# Design review: a minibinder for a Prevotellaceae phosphoribosyl transferase domain protein

## The starting design

The starting design was an 82-residue helical minibinder against a phosphoribosyl transferase domain protein from Prevotellaceae. All structures here were modeled, so every effect on binding is a prediction, not a measurement.

Target sequence: MNMKKINFYEYLPQRYAATSEQVVKVRNLIYNFKSGRKEAANFAADLIVRLMWNWYGHKCNEYTIVCVPASSNAEYRHRFSYFSHVVACRCQQVNAMQHIKILGKREALHRTANHVVQDNGTYRIELDKEFFAGRKVIIFDDLVTTGTTAEHFAALLQEAGAEVKGALFIAKSVKGISKKTYWGRFAENTTKHIMQFNHR

Starting binder: MSEIQKQLRDDLIEFIEQQVEELGGPVSLDKIQEIISIFFVEKYDGSDVMLVFGKPLGEVSDEDLEAFAASSPKVQKALNDR

A model of the two together, with the target as the first chain:
């Protein structure tokens, strides 16, 4: 897979002690995005839209952002529908969400403790091949760890005839924050704009 | 090249040098492109990318990136060590 991957922030999993207000703000951003909160979705959409215009300029509308399937169709729609709509509108793209169907439910990752979700039996991803054939796509997910899930989804999209150009993530899960690199400094410079959220 | 173009280019080069130094080892062209992409997310329109590269970032080739990196011995060394 010749796929570029870009993340804006570093996510420190909850099992590690928070070392700064920045860590807490990124945790809250990811939590609220997964919960379908519009404020978090708007913030993430702004990052994606800016990057898309920098990358493609006036050709932005020739690409399609495609969100990585969640554990069920209901979770997929709850987490990504608003985000996907905003990005499609601002990038002058067709929204791909109605062309992806998730049947069944995959077992939660924390219960399996592995890098590959179980998708046999009652879980299936269906892609509209007529829609995706020949389409230039960019994958989006909120959080990346190893990239295995995104690479699997890229393979499915390629099987449907799409040209996968890369993957974008709000954050990458890390064991320690990069205090001196751009990713750490970028989050410090921008976290004052991340809204404070109450966890649920 | 205008003063604004020169300053923006110099700011980008300095930013890349800082990241390469903090990474501490060899870097790929993909890593350089990622660093450049993140740098420009703070801009609100694509005109700053056009000022530096004359084209959208998606049209900047590996050859273009290597030529850009050649203006910084530190960045070039990190690429050559890969």
């Amino acid at each position: 897979m010749n796929m570029k991957k870009i993340n804006f922030y570093e996510y420190l999993p909850q099992r590690y002690a928070a070392t700064s207000e920045q860590v807490v703000k990124v945790r809250n951003l990811i939590y609220n995005f997964k919960s379908g909160r519009k404020e978090a979705a708007n913030f993430a959409a702004d990052l994606i839209v800016r990057l898309m215009w920098n990358w493609y300029g006036h050709k932005c509308n020739e690409y399609t952002i495609v969100c990585v399937p969640a554990s069920s169709n209901a979770e997929y729609r709850h987490r990504f529908s608003y985000f996907s709509h905003v990005v499609a509108c601002r990038c002058q793209q067709v929204n791909a969400m109605q062309h992806i169907k998730i049947l069944g439910k995959r077992e939660a990752l924390h219960r399996t403790a592995n890098h590959v979700v179980q998708d046999n039996g009652t879980y299936r991803i269906e892609l509209d091949k007529e829609f995706f054939a020949g389409r230039k796509v960019i994958i989006f997910d909120d959080l990346v760890t190893t990239g295995t899930t995104a690479e699997h989804f890229a393979a499915l999209l390629q099987e449907a005839g799409a040209e996968v150009k890369g993957a974008l993530f709000i954050a990458k899960s890390v064991k320690g924050i990069s205090k001196k690199t751009y990713w750490g400094r970028f989050a410090e410079n921008t976290t004052k704009h991340i809204m404070q959220f109450n966890h649920r | 090249m205008s003063e604004i173009q020169k300053q923006l280019r110099d700011d980008l080069i300095e930013f890349i040098e800082q990241q390469v130094e903090e990474l501490g080892g060899p870097v790929s062209l993909d890593k350089i492109q990622e660093i450049i992409s993140i740098f420009f997310v703070e801009k609100y329109d694509g005109s700053d990318v056009m000022l530096v590269f004359g084209k959208p970032l998606g049209e900047v080739s590996d050859e273009d990136l290597e030529a850009f990196a050649a203006s910084s011995p530190k960045v070039q060394k990190a690429l050559n060590d890969r």

Binder helix 2 lay across a largely hydrophobic surface, with Val41 against target Phe8, Leu47, Arg50 and Leu51. On one side, helix 1 met target Lys180, Thr181, Tyr182 and Arg185. On the other, a binder loop made backbone hydrogen bonds through Leu57 and Gly58 to target Asn54 and Trp55.

Each variant was built on and compared with the template, meaning the best design up to that point. All changes were in the binder.

## Helix 2 and the loops near target Trp55

The first variant combined S37Y, I38L, Y44S and L57F. Ser37 had hydrogen-bonded to target Trp55, and Ile38 had packed against target Ile6, Phe8 and Tyr182. Tyr44 had rested on target Arg50, and Leu57 on target Asn54 and Trp55. The set was expected to hurt binding badly, and no reliable pose emerged. Tyrosine may have crowded the space serine occupied, but no single change could be blamed.

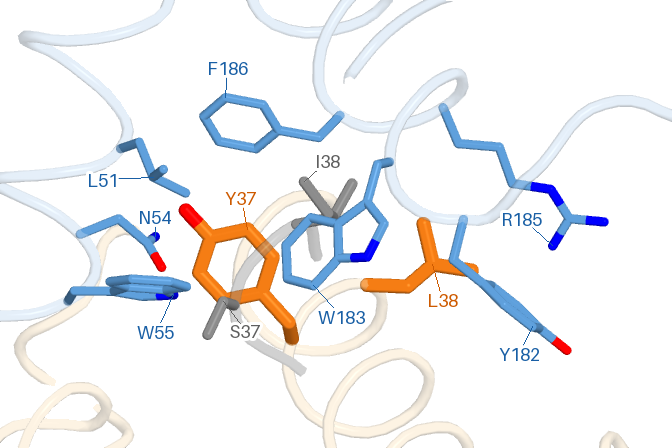
S37Y and I38L near target Leu51, Trp55 and Tyr182, with old side chains in gray, new ones in orange and target residues in blue. These views use one predicted model apiece and draw its polar contacts as dashes; the description keeps to bonds found in a majority of the models.

G46T added a side chain to a loop glycine that only grazed target Asn54. This was expected to hurt severely. The binder had no dependable placement, which so faint a contact did not explain. Threonine, branched close to the backbone, may have suited the loop's shape poorly.

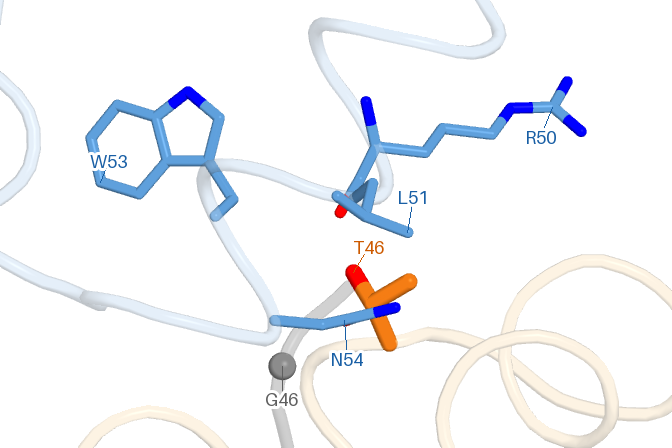
G46T laid onto the template's pose, near target Trp53 and Asn54.

D30E, V41W, E42Q and V49L came together. Asp30 had brushed target Lys4, Val41 had sat in the patch around target Leu47, Glu42 had lain against target Phe186, and Val49 against target Asn54. A large loss was expected, and the complex could not be modeled with confidence. Tryptophan in a space fitted to valine was a plausible cause, though it was not tested alone.

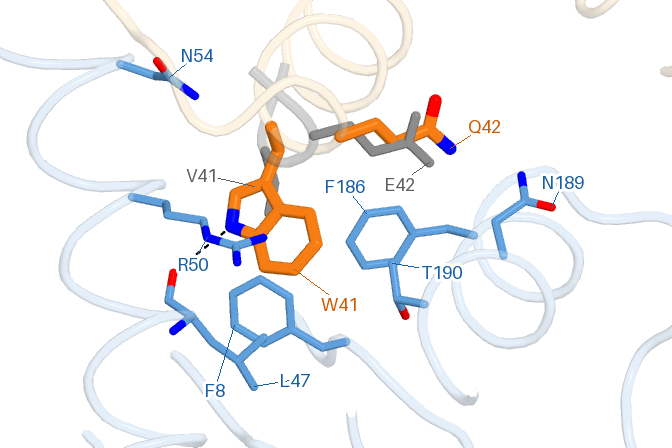
V41W and E42Q near target Phe8, Leu47, Arg50 and Phe186.

The next variant paired V41F, at that same enclosed valine, with P56M, at a loop proline resting on target Tyr56. The pair was expected to hurt greatly and gave no trustworthy pose. The ring may have been too bulky, the loop may have lost proline's stiffness, or both.

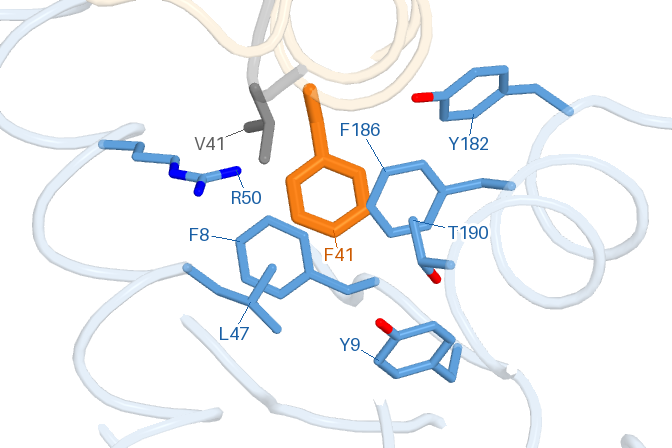
V41F laid onto the template's pose, among target Phe8, Leu47 and Arg50.

G58S and E59A altered the same loop, where Gly58 bonded to the backbone of target Trp55 and Glu59 lightly touched target Trp55 and Lys59. They were expected to hurt considerably, leaving the binding position uncertain. Glycine adopts backbone angles that other residues resist, so serine may have strained the loop. Losing a negative charge near the lysine could also have contributed.

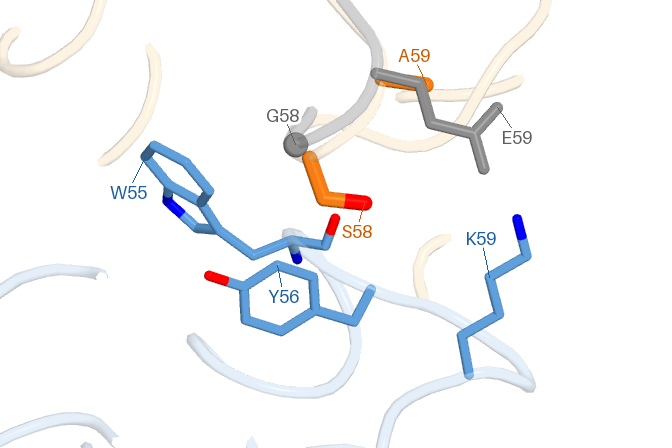
G58S and E59A laid onto the template's pose, near target Trp55 and Lys59.

P56L replaced only the proline lying against target Tyr56. By itself it was expected to do great harm, and no convincing pose was found. Leucine and the earlier methionine could both offer hydrophobic contact, which suggested that proline mattered for its shape or its restraint of the backbone.

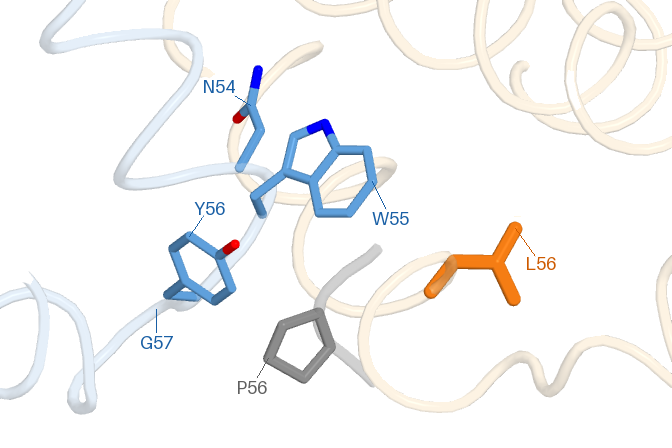
P56L laid onto the template's pose, beside target Trp55 and Tyr56.

## The surface around target Phe186

E42L exchanged the glutamate lying against target Phe186 for leucine. The change was expected to help, and the variant became the template. Leu42 kept that contact and also reached target Phe8, Tyr9 and Thr190. A nonpolar side chain probably suited this aromatic surface better than a carboxylate, which is costly to withdraw from water. Elsewhere, binder Glu34 formed a salt bridge with target Lys4 and the Phe40 backbone bonded to target Arg50, while Gln33 and Ser37 lost their hydrogen bonds.

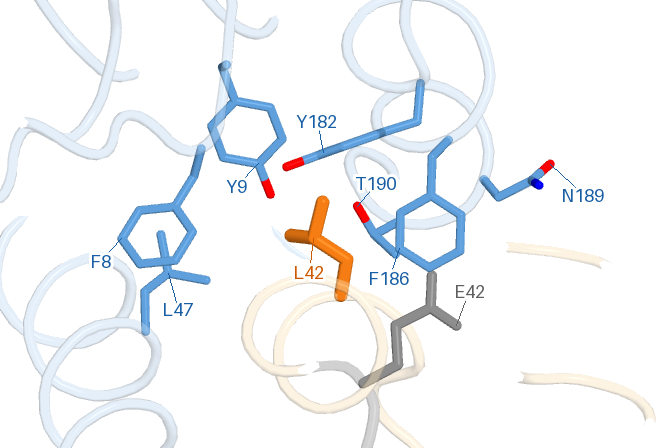
E42L among target Phe8, Tyr9, Phe186 and Thr190.

E22A, L23K, K43F and Y44K followed. Glu22 had packed on target Lys180 and Thr181, Leu23 had no lasting contact, and Lys43 had skimmed target Phe186 and Thr190. Tyr44 had bonded to target Asp46 and leaned on target Arg50 and His193. Together the changes were expected to help, and all were carried forward. Phe43 packed against target Trp183, Phe186 and Thr190, while the other new residues made no persistent contact. The recently gained bonds from binder Glu34 and Phe40 disappeared. Extending the hydrophobic face beside Leu42 plausibly outweighed those losses, although K43F was never isolated.

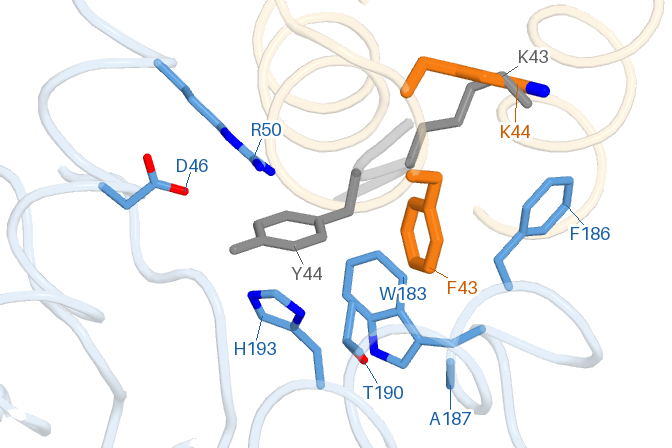
K43F and Y44K near target Arg50, Trp183, Phe186 and Thr190.

F15L, A22Y, S37M and G58W were spread across the interface. Phe15 had packed on target Trp183 and Phe186, Ala22 had no regular partner, and Ser37 and Gly58 had both met target Trp55. The combination was expected to hurt substantially. Leu15 now touched target Tyr182 and Phe186, Tyr22 touched target Lys180 and Thr181, Met37 reached target Ile6 and Leu51, and Trp58 lay along target Trp55 to Gly57. However, the binder shifted, losing the Gly58 backbone bond and the packing of Val49 and Pro56. The added contacts apparently did not compensate for the unseated loop.

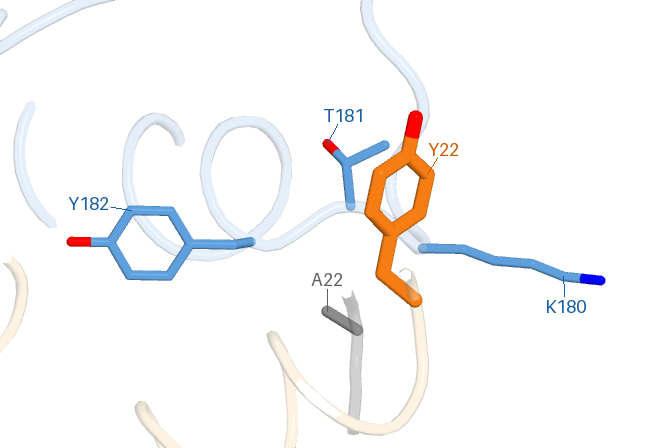
A22Y beside target Lys180, Thr181 and Tyr182.

## The C-terminus and the faces of helices 1 and 2

R82N changed the binder's terminal residue, which had no sustained contact with the target. It was expected to hurt markedly. Asn82 also stayed clear of the target, but the pose moved. Binder Leu42 left target Phe8, while Ser37 bonded to target Trp55 and Glu59 paired with target Lys59. The contacts did not explain how so remote a change had this effect.

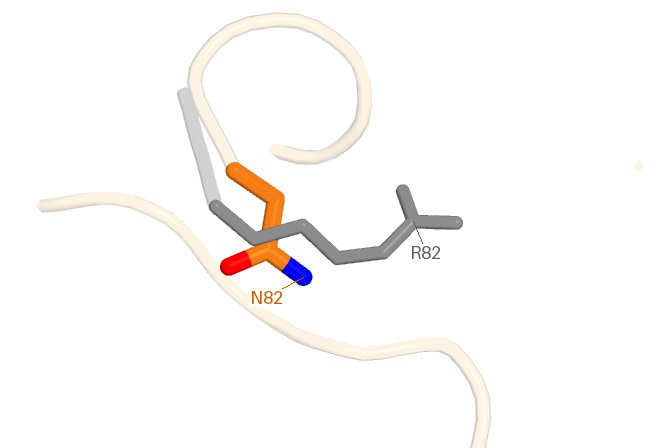
R82N, with no target residue close enough to be drawn.

Another variant carried D30H, F40L, F43K and L57F. Asp30 and Phe40 had only grazed target Lys4 and Asn54, respectively. Phe43 had covered target Trp183, Phe186 and Thr190, and Leu57 had bonded to target Asn54 and packed on target Trp55. This set was expected to hurt. His30 packed against target Lys4, Leu40 remained marginal, and Phe57 preserved leucine's contacts. Lys43 merely brushed target Arg50 and Phe186, and in the shifted pose Leu42 lost target Phe8. Giving up the aromatic packing at 43 seemed the likeliest cause.

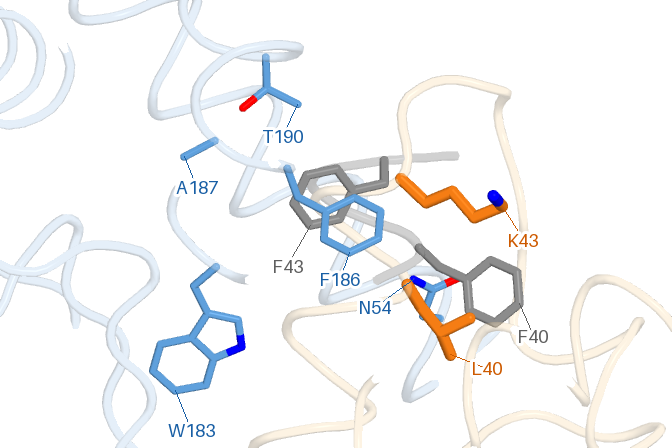
F43K and F40L near target Asn54, Trp183 and Phe186.

I38R, F39W, F40Q and F43Y all fell on helix 2. Ile38 had lightly touched target Ile6 and Asn7, Phe40 had brushed target Asn54, and Phe39 and Phe43 had both packed on target Phe186. The expected harm was large, with no credible pose. Added charge, polarity and bulk may have disrupted the hydrophobic face or the binder's own packing.

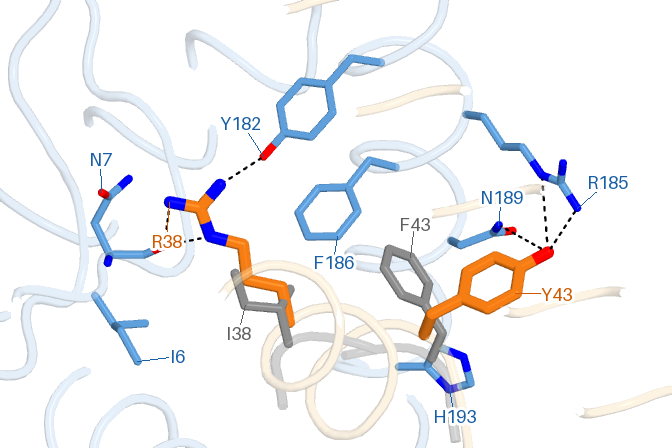
F43Y and I38R near target Ile6, Tyr182 and Phe186.

A22E, L42D, F43K and S47E were tried as a group. Leu42 had packed on target Phe8 and Trp183, and Phe43 on the surface around target Phe186. Ser47 had skimmed target Asn54, and Ala22 had no stable contact. The group was expected to hurt heavily, and the binder could not be placed reliably. Charges at both 42 and 43 probably undid the hydrophobic patch.

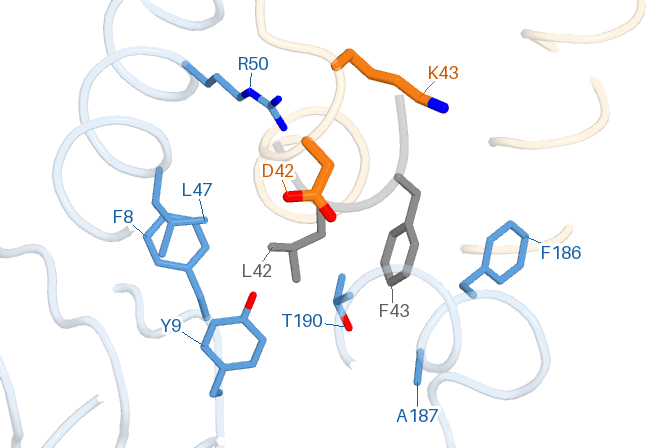
L42D and F43K laid onto the template's pose, near target Phe8, Tyr9 and Phe186.

L42N changed only the leucine against target Phe8 and Trp183. A steep loss was expected, and the pose was again uncertain. Asparagine is uncharged and close to leucine in size, so the position seemed to need a nonpolar side chain, not just a neutral one. Asparagine's weaker tendency to form helices may have added to the cost.

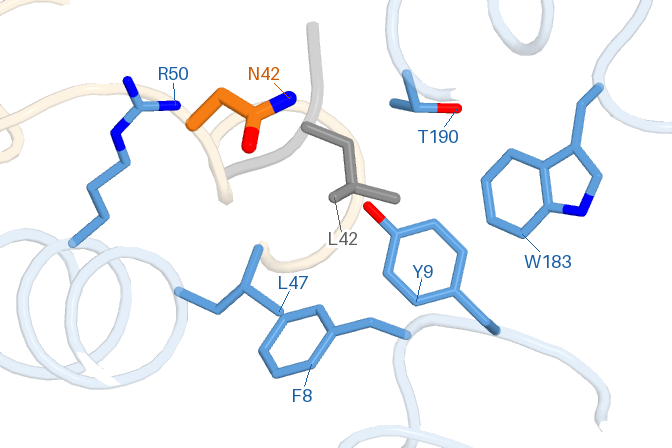
L42N laid onto the template's pose, near target Phe8, Tyr9 and Trp183.

F15R put arginine in place of the helix 1 ring that packed on target Trp183 and Phe186. It was expected to hurt sharply. Arg15 held no lasting contact, the binder moved, and Leu42 came away from target Phe8. The phenylalanine likely helped complete the hydrophobic cluster shared with helix 2.

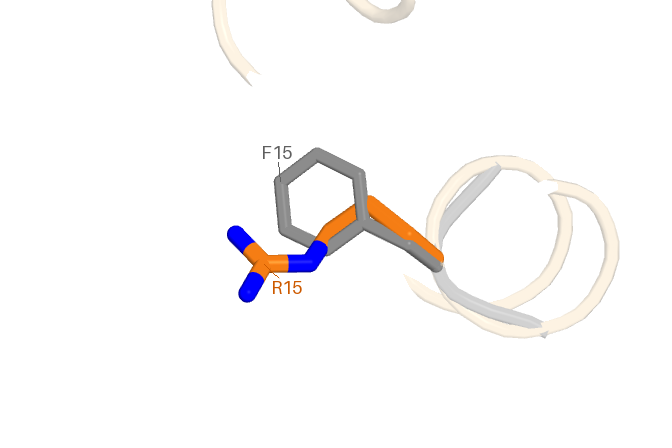
F15R, with the old binder laid onto the new pose and no target residue close enough to be drawn.

E34L replaced a glutamate that lay against target Ile6. This change was expected to hurt a great deal, and it yielded no well-defined pose. The contact alone did not account for that, since leucine should suit an isoleucine. Glutamate may have been useful at an exposed edge near target Lys4, its salt-bridge partner in an earlier template.

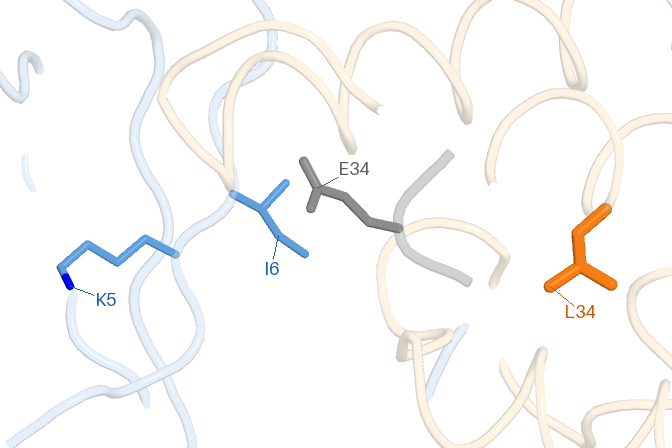
E34L laid onto the template's pose, beside target Lys5 and Ile6.

## Target Asn54 and the neighboring pocket

G46H and V49H introduced histidines near target Asn54, which Gly46 had grazed and Val49 had packed against. The pair was expected to help and became the new template. His49 kept the packing and hydrogen-bonded to both the side chain and the backbone of target Asn54. His46 only brushed target Trp53, and binder Leu57 regained its packing on target Asn54. Matching a polar target residue with a polar ring was the probable benefit, though neither change was tested alone. Position 46 evidently did not require glycine.

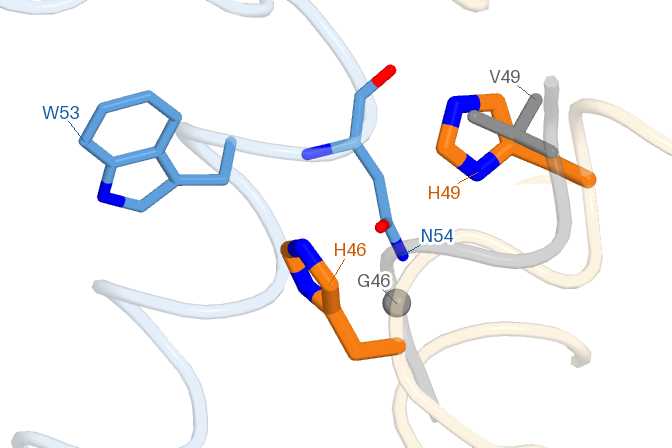
V49H and G46H beside target Trp53 and Asn54.

V41R was paired with H46F. Val41 had packed among target Phe8, Leu47, Arg50 and Leu51, with its backbone bonded to that arginine, while His46 had just reached target Trp53. The pair was expected to hurt badly and produced no reliable complex. A long, positive side chain in a hydrophobic pocket beside another arginine was the more likely problem, although H46F could have contributed.

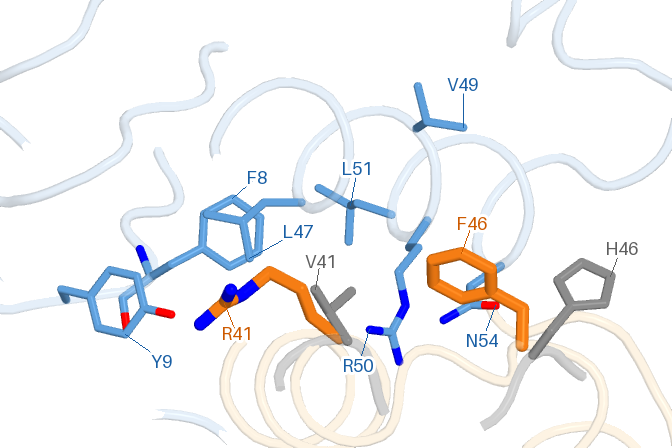
V41R and H46F laid onto the template's pose, near target Phe8, Leu47, Arg50 and Asn54.

## The resulting interface

The best design was the template produced by G46H and V49H, which also carried E22A, L23K, E42L, K43F and Y44K. It was predicted to bind far better than the starting design, with a confidently modeled interface.

Best binder: MSEIQKQLRDDLIEFIEQQVEAKGGPVSLDKIQEIISIFFVLFKDHSDHMLVFGKPLGEVSDEDLEAFAASSPKVQKALNDR

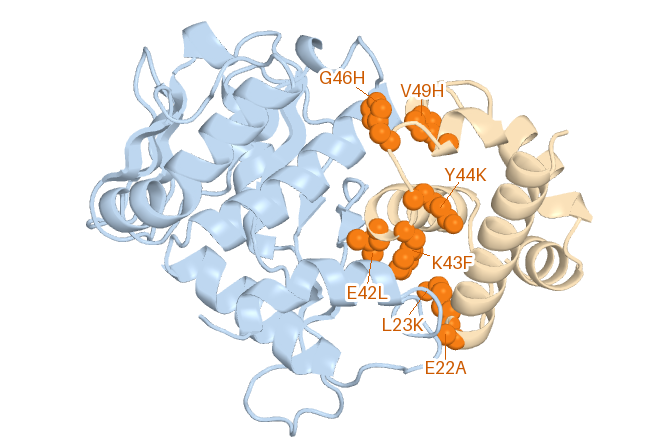
The whole final complex, with the target in pale blue, the binder in pale orange and side chains that differ from the start as orange spheres.

The predictions favored a hydrophobic center. Binder Val41 fitted among target Phe8, Leu47, Arg50 and Leu51, while Leu42, Phe15, Phe39 and Phe43 covered the aromatic surface of target Tyr9, Tyr182 and Phe186. Single changes supported a nonpolar residue at 42 and phenylalanine over arginine at 15. The case for a small side chain at 41 and a phenylalanine at 43 rested on combined changes.

Around that center, the predictions favored polar partners and an intact loop. Binder His49 hydrogen-bonded to target Asn54, Gln33 bonded to target Lys4, and Glu14 formed a salt bridge with target Arg185. Pro56 rested on target Tyr56, beside the backbone bonds from Leu57 and Gly58 to target Asn54 and Trp55.

The changes to avoid, on these predictions, were bulk or charge at binder position 41, polar residues at 42, and charge at 15 or 43. Leucine at 34, threonine at 46 and the tested replacements of Pro56 and Gly58 were also disfavored, as was asparagine at 82 for reasons that remained unclear.